Target, a GntR family transcriptional regulator: MSSPDVVVRLDPGAPEPPYEQVREAVRAQVDDGTLRPGTRLPPVRRLAETLGLAPGTVARAYKELEALGLIETRGRAGSVVTGGGVERAAREAATTYVGQARGLGLADDEVLELVRRTLRG

Starting antibody Fv, with heavy (HC) and light (LC) chains each numbered sequentially: VH: QVQLVQSGAEVKKPGSSVKVSCKASGYTFTDYQIEWVRQAPGQGLEWMGIIVPYNGNADYNQRFKGRVTITADESTSTAYMELSSLRSEDTAVYYCARSDWIRPQGLDLWGQGTLVTVSS VL: DIVMTQTPLSLSVTPGQPASISCRSSQSLLDEDGDTYLHWYLQKPGQSPQLLIYEVSNRASGVPDRFSGSGSGTDFTLKISRVEAEDVGVYYCMQAINSIATFGQGTKLEIK

This is the structural model for those sequences.
């Protein structure tokens, strides 16, 4: 079974260059949940073959997606979706909060309840 | 022209650390990964780890976990491998090699090797 | 770890005769996209290793066509159709399917 197909439709008439079209297509699928965190993207050469693009064009798109915090390249594991920029930032903030609250001695139910009260306040 | 040039041989005492450098030239450093392989005298090849130079992500052979640190400096096109808590069985030739993360083709370019001798 | 087993560990060949080296992995080297991450290297005496064959059957740049690779899944073979004196050295297979690569033990090829 192959990895899930990344859906990219290139528009030769669009003002955006192909690498930007690839980047935006992947970004949108990460943001709408089609490509979930932990999903491995196709190898650069495979996607380039599918799209009729030079591998360097797809590689540029992947590097830009990583700069945006949407994917992470891990050597042989390939390029893996880490979540959207908002989701990553939210996860980091939540991790920081939980660590600080536990350091103050709050139990897990107290940690959750404080968040609920903050949302109401 | 296209080459990986490693730092010179080292003699180290048990318990110390060694840091081997691997300088790339003649190619686009960010298009490739750097992998480290060692070879003890009279023995086969042993894979140590890999780094993606532009983001600094590294993965290691679990046999070396906790003792090996692999880093890269994109601005100087140089990768580094540091092995700590050296033992006599760490005596080996240490190689860096590259692999193409865009078009994986194995380890297509190797450094000349760096002999690290660990003796008391 | 994926264990790579080479046979034979040593091979002595008359010049001009064929040679064959087997490499078997403890797990399939076929990934989800249909790629197989098995590579072959030659280390000539006193030299760094050099890539011979990548992804089972593709010859690296500058490698003579007397070298060929084949196989699938867990069983792979490197063949030299006519051994020449310059082919002396140690041959290694390597798996690279996941985050940790491993090499076979090596096969020493000598001329008799």
């Amino acid at each position: 079974m192959s990895s899930p197909d990344v859906v990219v439709r290139l528009d030769p008439g669009a003002p955006e260059p192909p690498y930007e079209q690839v980047r935006e297509a992947v970004r949108a699928q990460v943001d709408d949940g089609t490509l979930r965190p932990g999903t491995r993207l196709p190898p650069v050469r495979r996607l380039a073959e599918t799209l009729g693009l030079a591998p360097g064009t797809v590689a540029r798109a992947y590097k830009e997606l990583e700069a945006l915090g949407l994917i992470e390249t891990r050597g042989r594991a390939g390029s893996v979706v880490t979540g959207g920029g908002v989701e990553r930032a939210a996860r980091e903030a939540a991790t920081t909060y939980v660590g600080q609250a536990r350091g103050l001695g709050l139990a897990d139910d107290e940690v959750l309840e404080l968040v609920r009260r903050t949302l109401r306040g | 022209q296209v080459q990986l040039v490693q730092s010179g041989a080292e003699v180290k005492k048990p318990g110390s650390s060694v840091k081997v450098s691997c300088k790339a030239s003649g190619y686009t450093f960010t298009d490739y990964q750097i992998e480290w392989v060692r070879q003890a005298p009279g023995q086969g090849l042993e894979w140590m780890g890999i780094i993606v130079p532009y983001n600094g992500n590294a993965d290691y052979n679990q046999r070396f976990k906790g003792r090996v640190t692999i880093t890269a400096d994109e601005s100087t096109s140089t990768a580094y491998m540091e092995l700590s808590s050296l033992r006599s069985e760490d005596t080996a030739v240490y190689y860096c090699a590259r692999s193409d993360w865009i078009r994986p083709q194995g380890l297509d370019l190797w450094g000349q090797g760096t002999l690290v001798t660990v003796s008391s | 770890d994926i264990v790579m087993t080479q046979t034979p560990l040593s091979l002595s060949v008359t010049p001009g005769q064929p040679a064959s080296i087997s490499c078997r992995s403890s797990q399939s080297l076929l990934d989800e996209d249909g790629d197989t991450y098995l590579h072959w290297y030659l280390q000539k005496p006193g030299q760094s290793p050099q890539l011979l064959i990548y992804e089972v059957s593709n010859r690296a740049s500058g490698v003579p066509d007397r070298f060929s690779g084949s196989g699938s899944g867990t069983d792979f073979t490197l063949k030299i159709s006519r051994v020449e004196a310059e082919d002396v050295g140690v041959y290694y297979c390597m798996q690279a399917i996941n985050s940790i690569a491993t090499f076979g033990q090596g096969t020493k090829l000598e001329i008799k």

All structures and binding outcomes here are computed predictions, and none has been measured.

## Mutant 1

How does HC Trp101→Leu/LC Ala96→Glu affect the bound state? It is predicted to be destabilised, so the starting design remains the reference.

HC Trp101 lies against target Val44, Ala59, Tyr62 and Lys63, and LC Ala96 against target Arg76. Leucine may be too small to replace the indole ring, but the mutant cannot be placed reliably, and either mutation could be responsible.

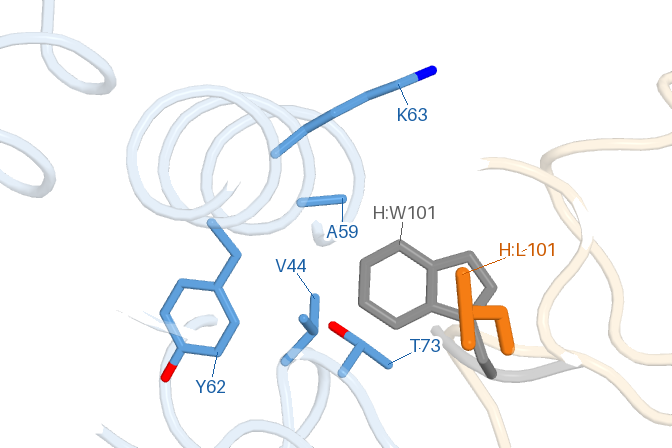
HC Trp101→Leu near target Val44, Ala59, Tyr62 and Lys63, with the old side chain gray, the new orange and the target blue. Throughout, dashed lines are the polar contacts of just the one model drawn; a bond that most other predictions lack is treated as absent in the text.

## Mutant 2

Does binding go up, down or stay flat with HC Gln105→His/LC Ala96→Ser? Down, by prediction, and the reference stands.

HC Gln105 has no steady contact, while LC Ala96 touches target Arg76. With no dependable model of the mutant complex, the cause remains open.

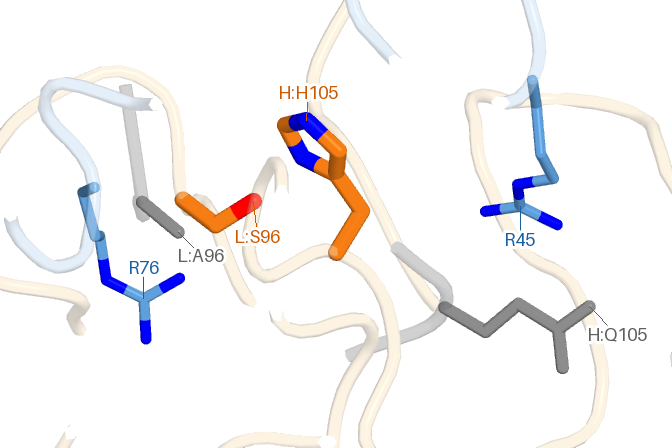
HC Gln105→His/LC Ala96→Ser with target Arg45 and Arg76.

## Mutant 3

True or false: LC Asp33→Tyr costs some binding? False; predicted binding rises greatly, and this becomes the reference.

The aspartate, in the first LC loop, hydrogen-bonds to target Ser3 and pairs with Arg40. Tyrosine gives up that salt bridge but spreads across target Ser3, Pro4, Leu41, Pro42, Pro43 and Arg46, and hydrogen-bonds to the Arg40 backbone. A broad ring appears to suit this proline-rich surface better than a small charge.

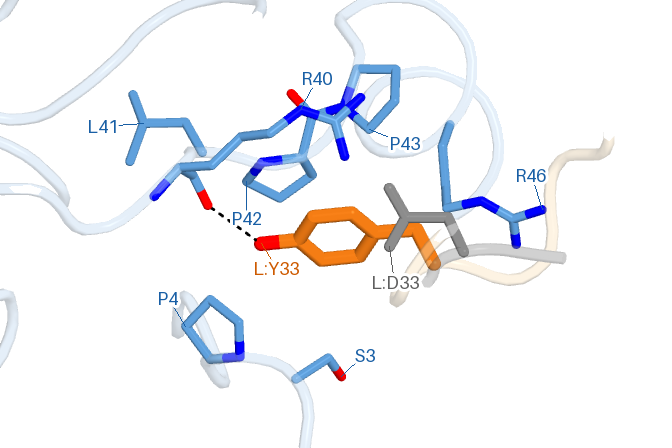
LC Asp33→Tyr with target Ser3, Arg40, Pro42 and Pro43.

## Mutant 4

What does HC Gln33→Met/LC Ser99→Pro do to the bound state? The model stabilises it, and both mutations join the reference.

Methionine rests on target Gly75 as glutamine did, and proline, like serine, only grazes target Arg76. A less polar cover for the glycine or a stiffer loop might help, but these similar contacts do not settle it.

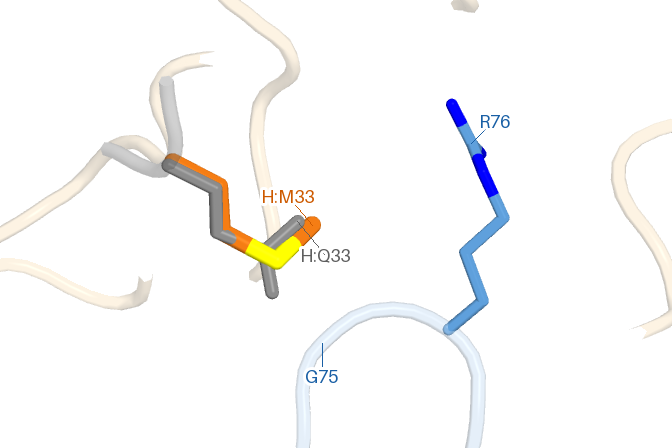
HC Gln33→Met with target Gly75 and Arg76.

## Mutant 5

Up, down or flat: where does HC Thr30→Ser/HC Pro53→Ala take binding? Predicted binding is about flat, so the reference stays.

A backbone hydrogen bond from HC position 30 to target Lys63 fades to a light touch, apparently at little cost. HC position 53 has no steady contact either way.

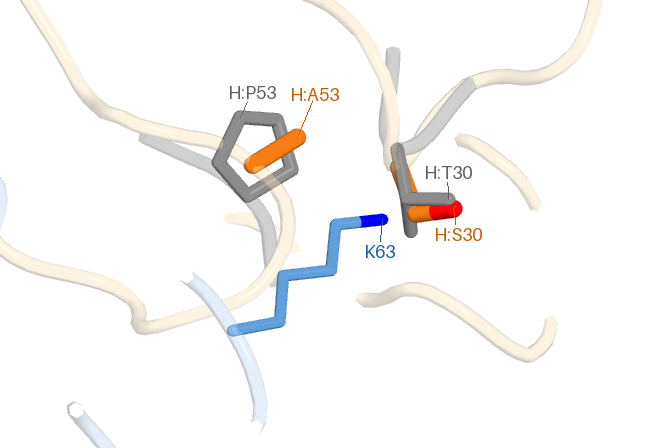
HC Thr30→Ser/HC Pro53→Ala near target Lys63, with the old binder overlaid on the new pose.

## Mutant 6

Would HC Thr30→Asp/LC Asp35→Gln/LC Tyr37→Glu/LC Ala101→Tyr cost binding? Yes, the predicted loss is large, and the reference holds.

LC Asp35 forms salt bridges with target Arg45 and Arg46, which neutral glutamine cannot keep. That is a plausible cause, but four mutations and no trustworthy pose prevent singling it out.

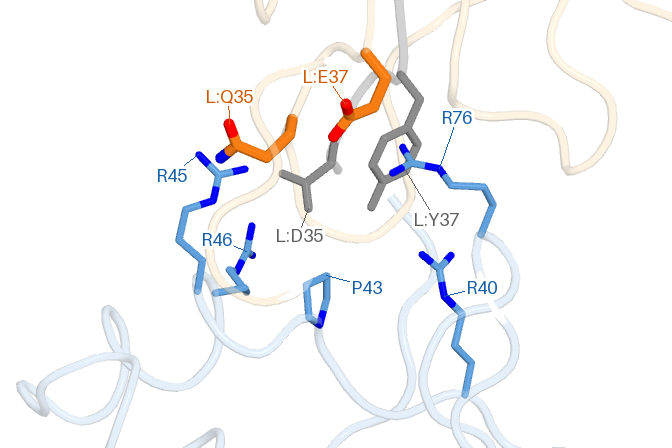
LC Asp35→Gln/LC Tyr37→Glu with target Arg40, Pro43, Arg45 and Arg46.

## Mutant 7

How does the bound state respond to HC Ile50→Asn/LC Tyr33→Val/LC Asp35→Met/LC Glu55→Gln? It is predicted to be strongly destabilised, and the reference is kept.

The mutant loses the tyrosine ring, two acids paired with target Arg45, and the isoleucine covering target Gly75. Any of these could matter, and its own contacts cannot be modelled reliably.

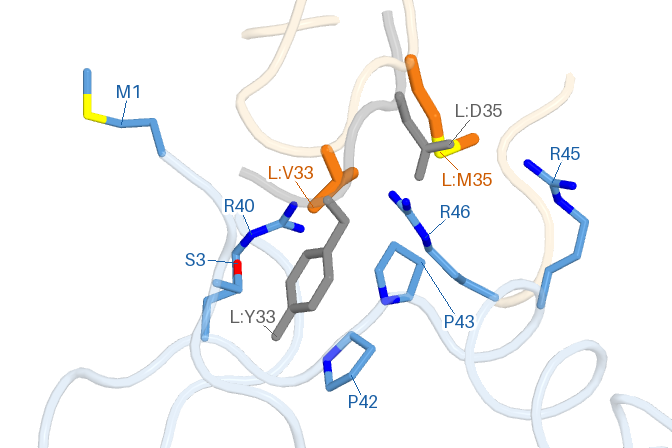
LC Tyr33→Val/LC Asp35→Met with target Pro42, Pro43, Arg45 and Arg46.

## Mutant 8

Is binding up, down or flat with HC Pro53→Ala/HC Asp100→Ser/HC Arg103→Thr/LC Asn98→Ala? Up, as computed, and all four enter the reference.

In the third HC loop, Thr103 keeps the arginine's contact with target Pro55 and adds Arg45. Removing a positive charge beside that target arginine may help, though no mutation is tested alone. The other three positions make little or no contact.

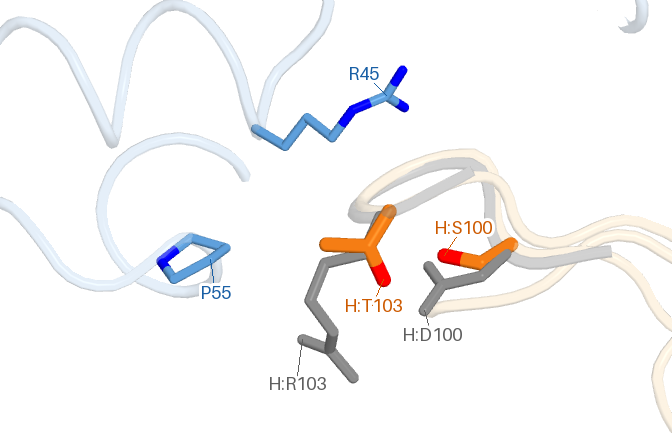
HC Asp100→Ser/HC Arg103→Thr with target Arg45 and Pro55.

## Mutant 9

True or false: HC Trp101→Glu gives up some binding? True, by prediction, so the reference keeps tryptophan.

The indole covers target Val44, Ala59, Lys63 and Thr73, whereas glutamate only brushes the surface. Neighbouring HC Ile102 also loses its backbone hydrogen bond to target Arg45. Despite the target's many positive charges, this patch seems to need nonpolar bulk.

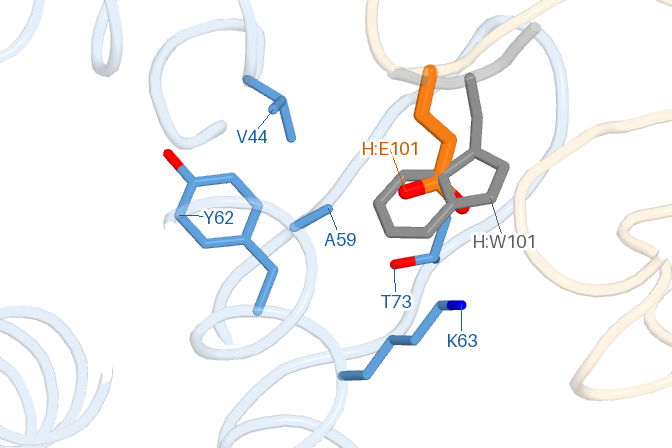
HC Trp101→Glu with target Val44, Ala59, Lys63 and Thr73.

## Mutant 10

How would you characterise the effect of LC Asp31→Gln/LC Tyr33→Gln? The modelled bound state is destabilised, and the reference stays.

LC position 31 loses its salt bridge to target Arg40, and LC Gln33 retains only target Pro43 from the tyrosine's wide footprint. Lost charge pairing and lost packing could each contribute.

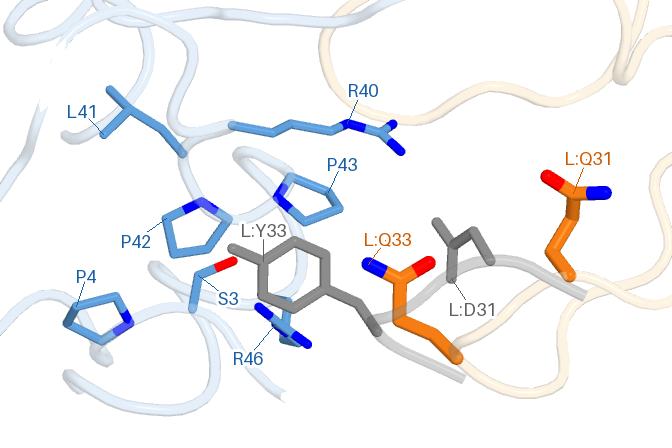
LC Asp31→Gln/LC Tyr33→Gln with target Arg40, Pro42 and Pro43.

## Mutant 11

Does HC Tyr54→Glu/HC Asp59→Asn move binding up, down or neither? Down, in the prediction, and neither mutation is kept.

HC Tyr54 lies against target Lys63 and Glu66 and hydrogen-bonds to Glu66 and Thr73. Glutamate still touches Lys63 but brings a like charge near Glu66, probably repelling it. HC Asn59 also forfeits a salt bridge to target Arg74.

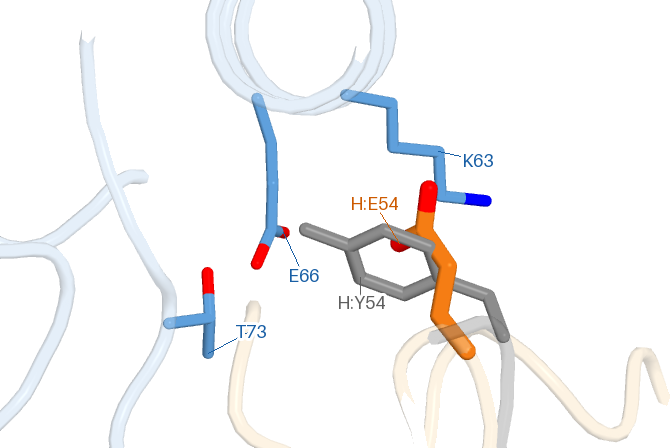
HC Tyr54→Glu with target Lys63, Glu66 and Thr73.

## Mutant 12

True or false: HC Tyr54→Phe/LC Asp31→Ser costs binding? False; predicted binding is about the same, and the reference is unchanged.

Phenylalanine loses the hydrogen bonds but keeps a ring against target Lys63, Glu66 and Thr73. LC positions 31 and 32 both lose salt bridges to target Arg40. This tolerance suggests that mutant 10 suffers mainly from losing LC Tyr33.

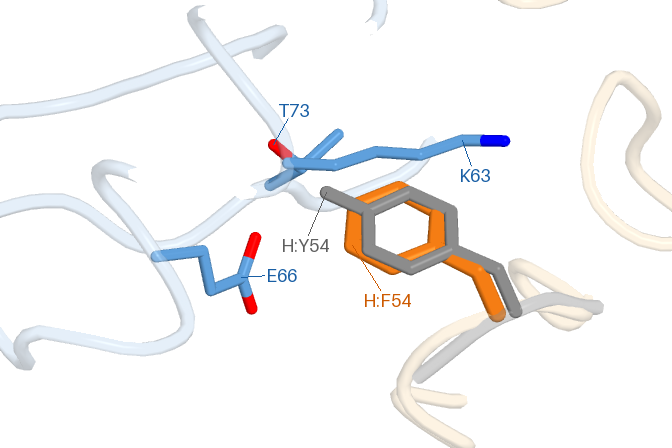
HC Tyr54→Phe with target Lys63, Glu66 and Thr73.

## Mutant 13

What happens to the bound state with HC Thr30→Trp/HC Val52→Tyr/LC Tyr33→Val/LC Ala98→Gln? It is greatly destabilised in the model, so the reference stands.

LC Val33 keeps a backbone hydrogen bond to target Arg46 but none of the ring's packing, a likely contributor. HC Tyr52 loses valine's contact with target Arg74, and HC Trp30 hardly engages. A new backbone hydrogen bond from LC Gln98 to target Arg76 evidently cannot compensate.

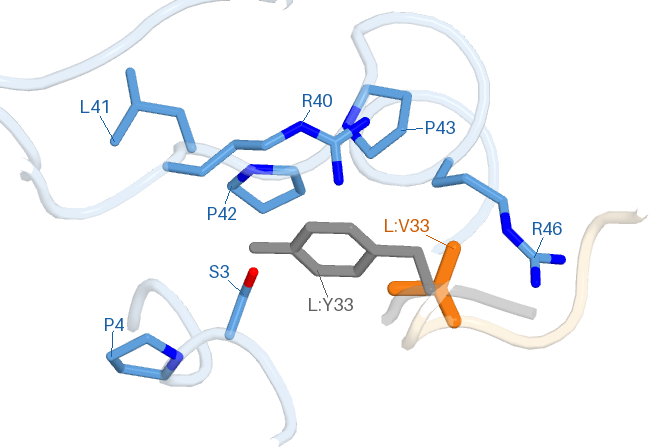
LC Tyr33→Val with target Ser3, Pro42, Pro43 and Arg46.

## Mutant 14

Up, down or flat for HC Ile50→Trp/HC Asp59→Tyr/LC Ile97→Gly/LC Ala98→Trp? Computed binding goes down, leaving the reference in place.

Both tryptophans reach target Arg74, but that arginine loses its salt bridge with HC position 59 and its contacts with HC Val52, Asn57 and Ala58. The added bulk may displace a better-fitting arrangement.

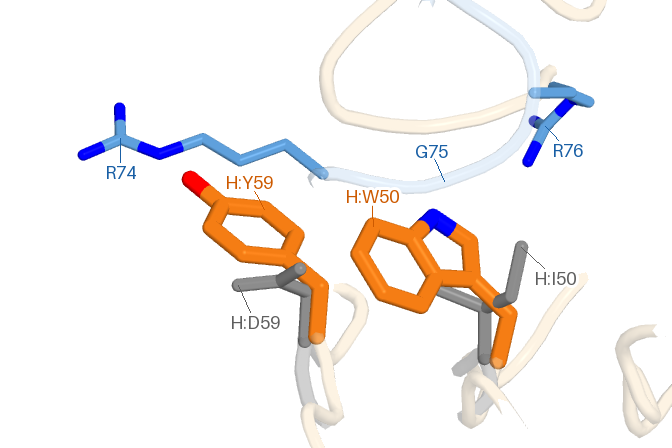
HC Ile50→Trp/HC Asp59→Tyr with target Arg74, Gly75 and Arg76.

## Mutant 15

Would HC Thr30→Ser/LC Ile100→Val cost binding? No; predicted binding is roughly retained, and the reference stays.

Both mutations are conservative and peripheral. Before and after, HC position 30 only skims target Lys63, and LC position 100 makes no steady contact.

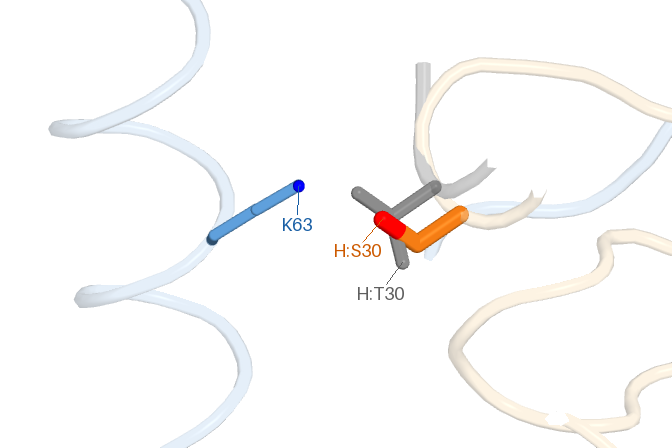
HC Thr30→Ser with target Lys63.

## The final design

The best design overall is mutant 8: VH: QVQLVQSGAEVKKPGSSVKVSCKASGYTFTDYMIEWVRQAPGQGLEWMGIIVAYNGNADYNQRFKGRVTITADESTSTAYMELSSLRSEDTAVYYCARSSWITPQGLDLWGQGTLVTVSS VL: DIVMTQTPLSLSVTPGQPASISCRSSQSLLDEYGDTYLHWYLQKPGQSPQLLIYEVSNRASGVPDRFSGSGSGTDFTLKISRVEAEDVGVYYCMQAIAPIATFGQGTKLEIK

It carries HC Gln33→Met/Pro53→Ala/Asp100→Ser/Arg103→Thr and LC Asp33→Tyr/Asn98→Ala/Ser99→Pro. Its predicted binding is far better than that of the starting design, with moderate confidence in the modelled interface.

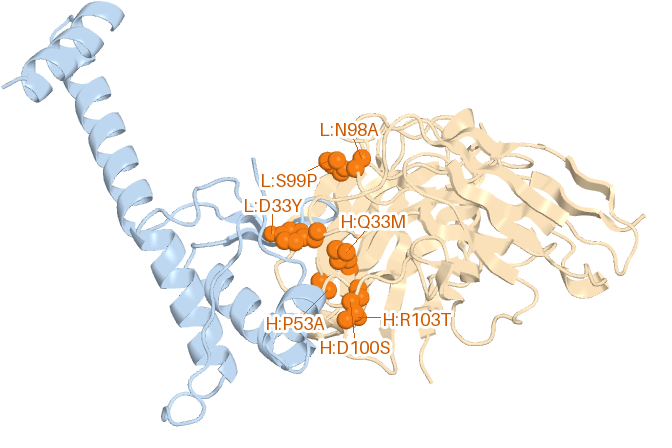
The final complex, with the target pale blue, the binder pale orange and mutated side chains as orange spheres.

## What this target wants

The predictions favour aromatic rings at three sites: tyrosine at LC 33 over target Leu41, Pro42 and Pro43; tryptophan at HC 101 against target Val44 and Ala59; and tyrosine or phenylalanine at HC 54 beside target Lys63 and Glu66. Only the first two are supported by single mutations.

Combined mutations suggest keeping acids at LC 35, LC 55 and HC 59, facing target Arg45, Arg46 and Arg74, whereas salt bridges to target Arg40 appear dispensable. Methionine at HC 33 and neutral threonine at HC 103 accompany predicted gains.

The predictions disfavour shrinking the rings, replacing HC Tyr54 or Trp101 with an acid, and crowding target Arg74 with bulky side chains.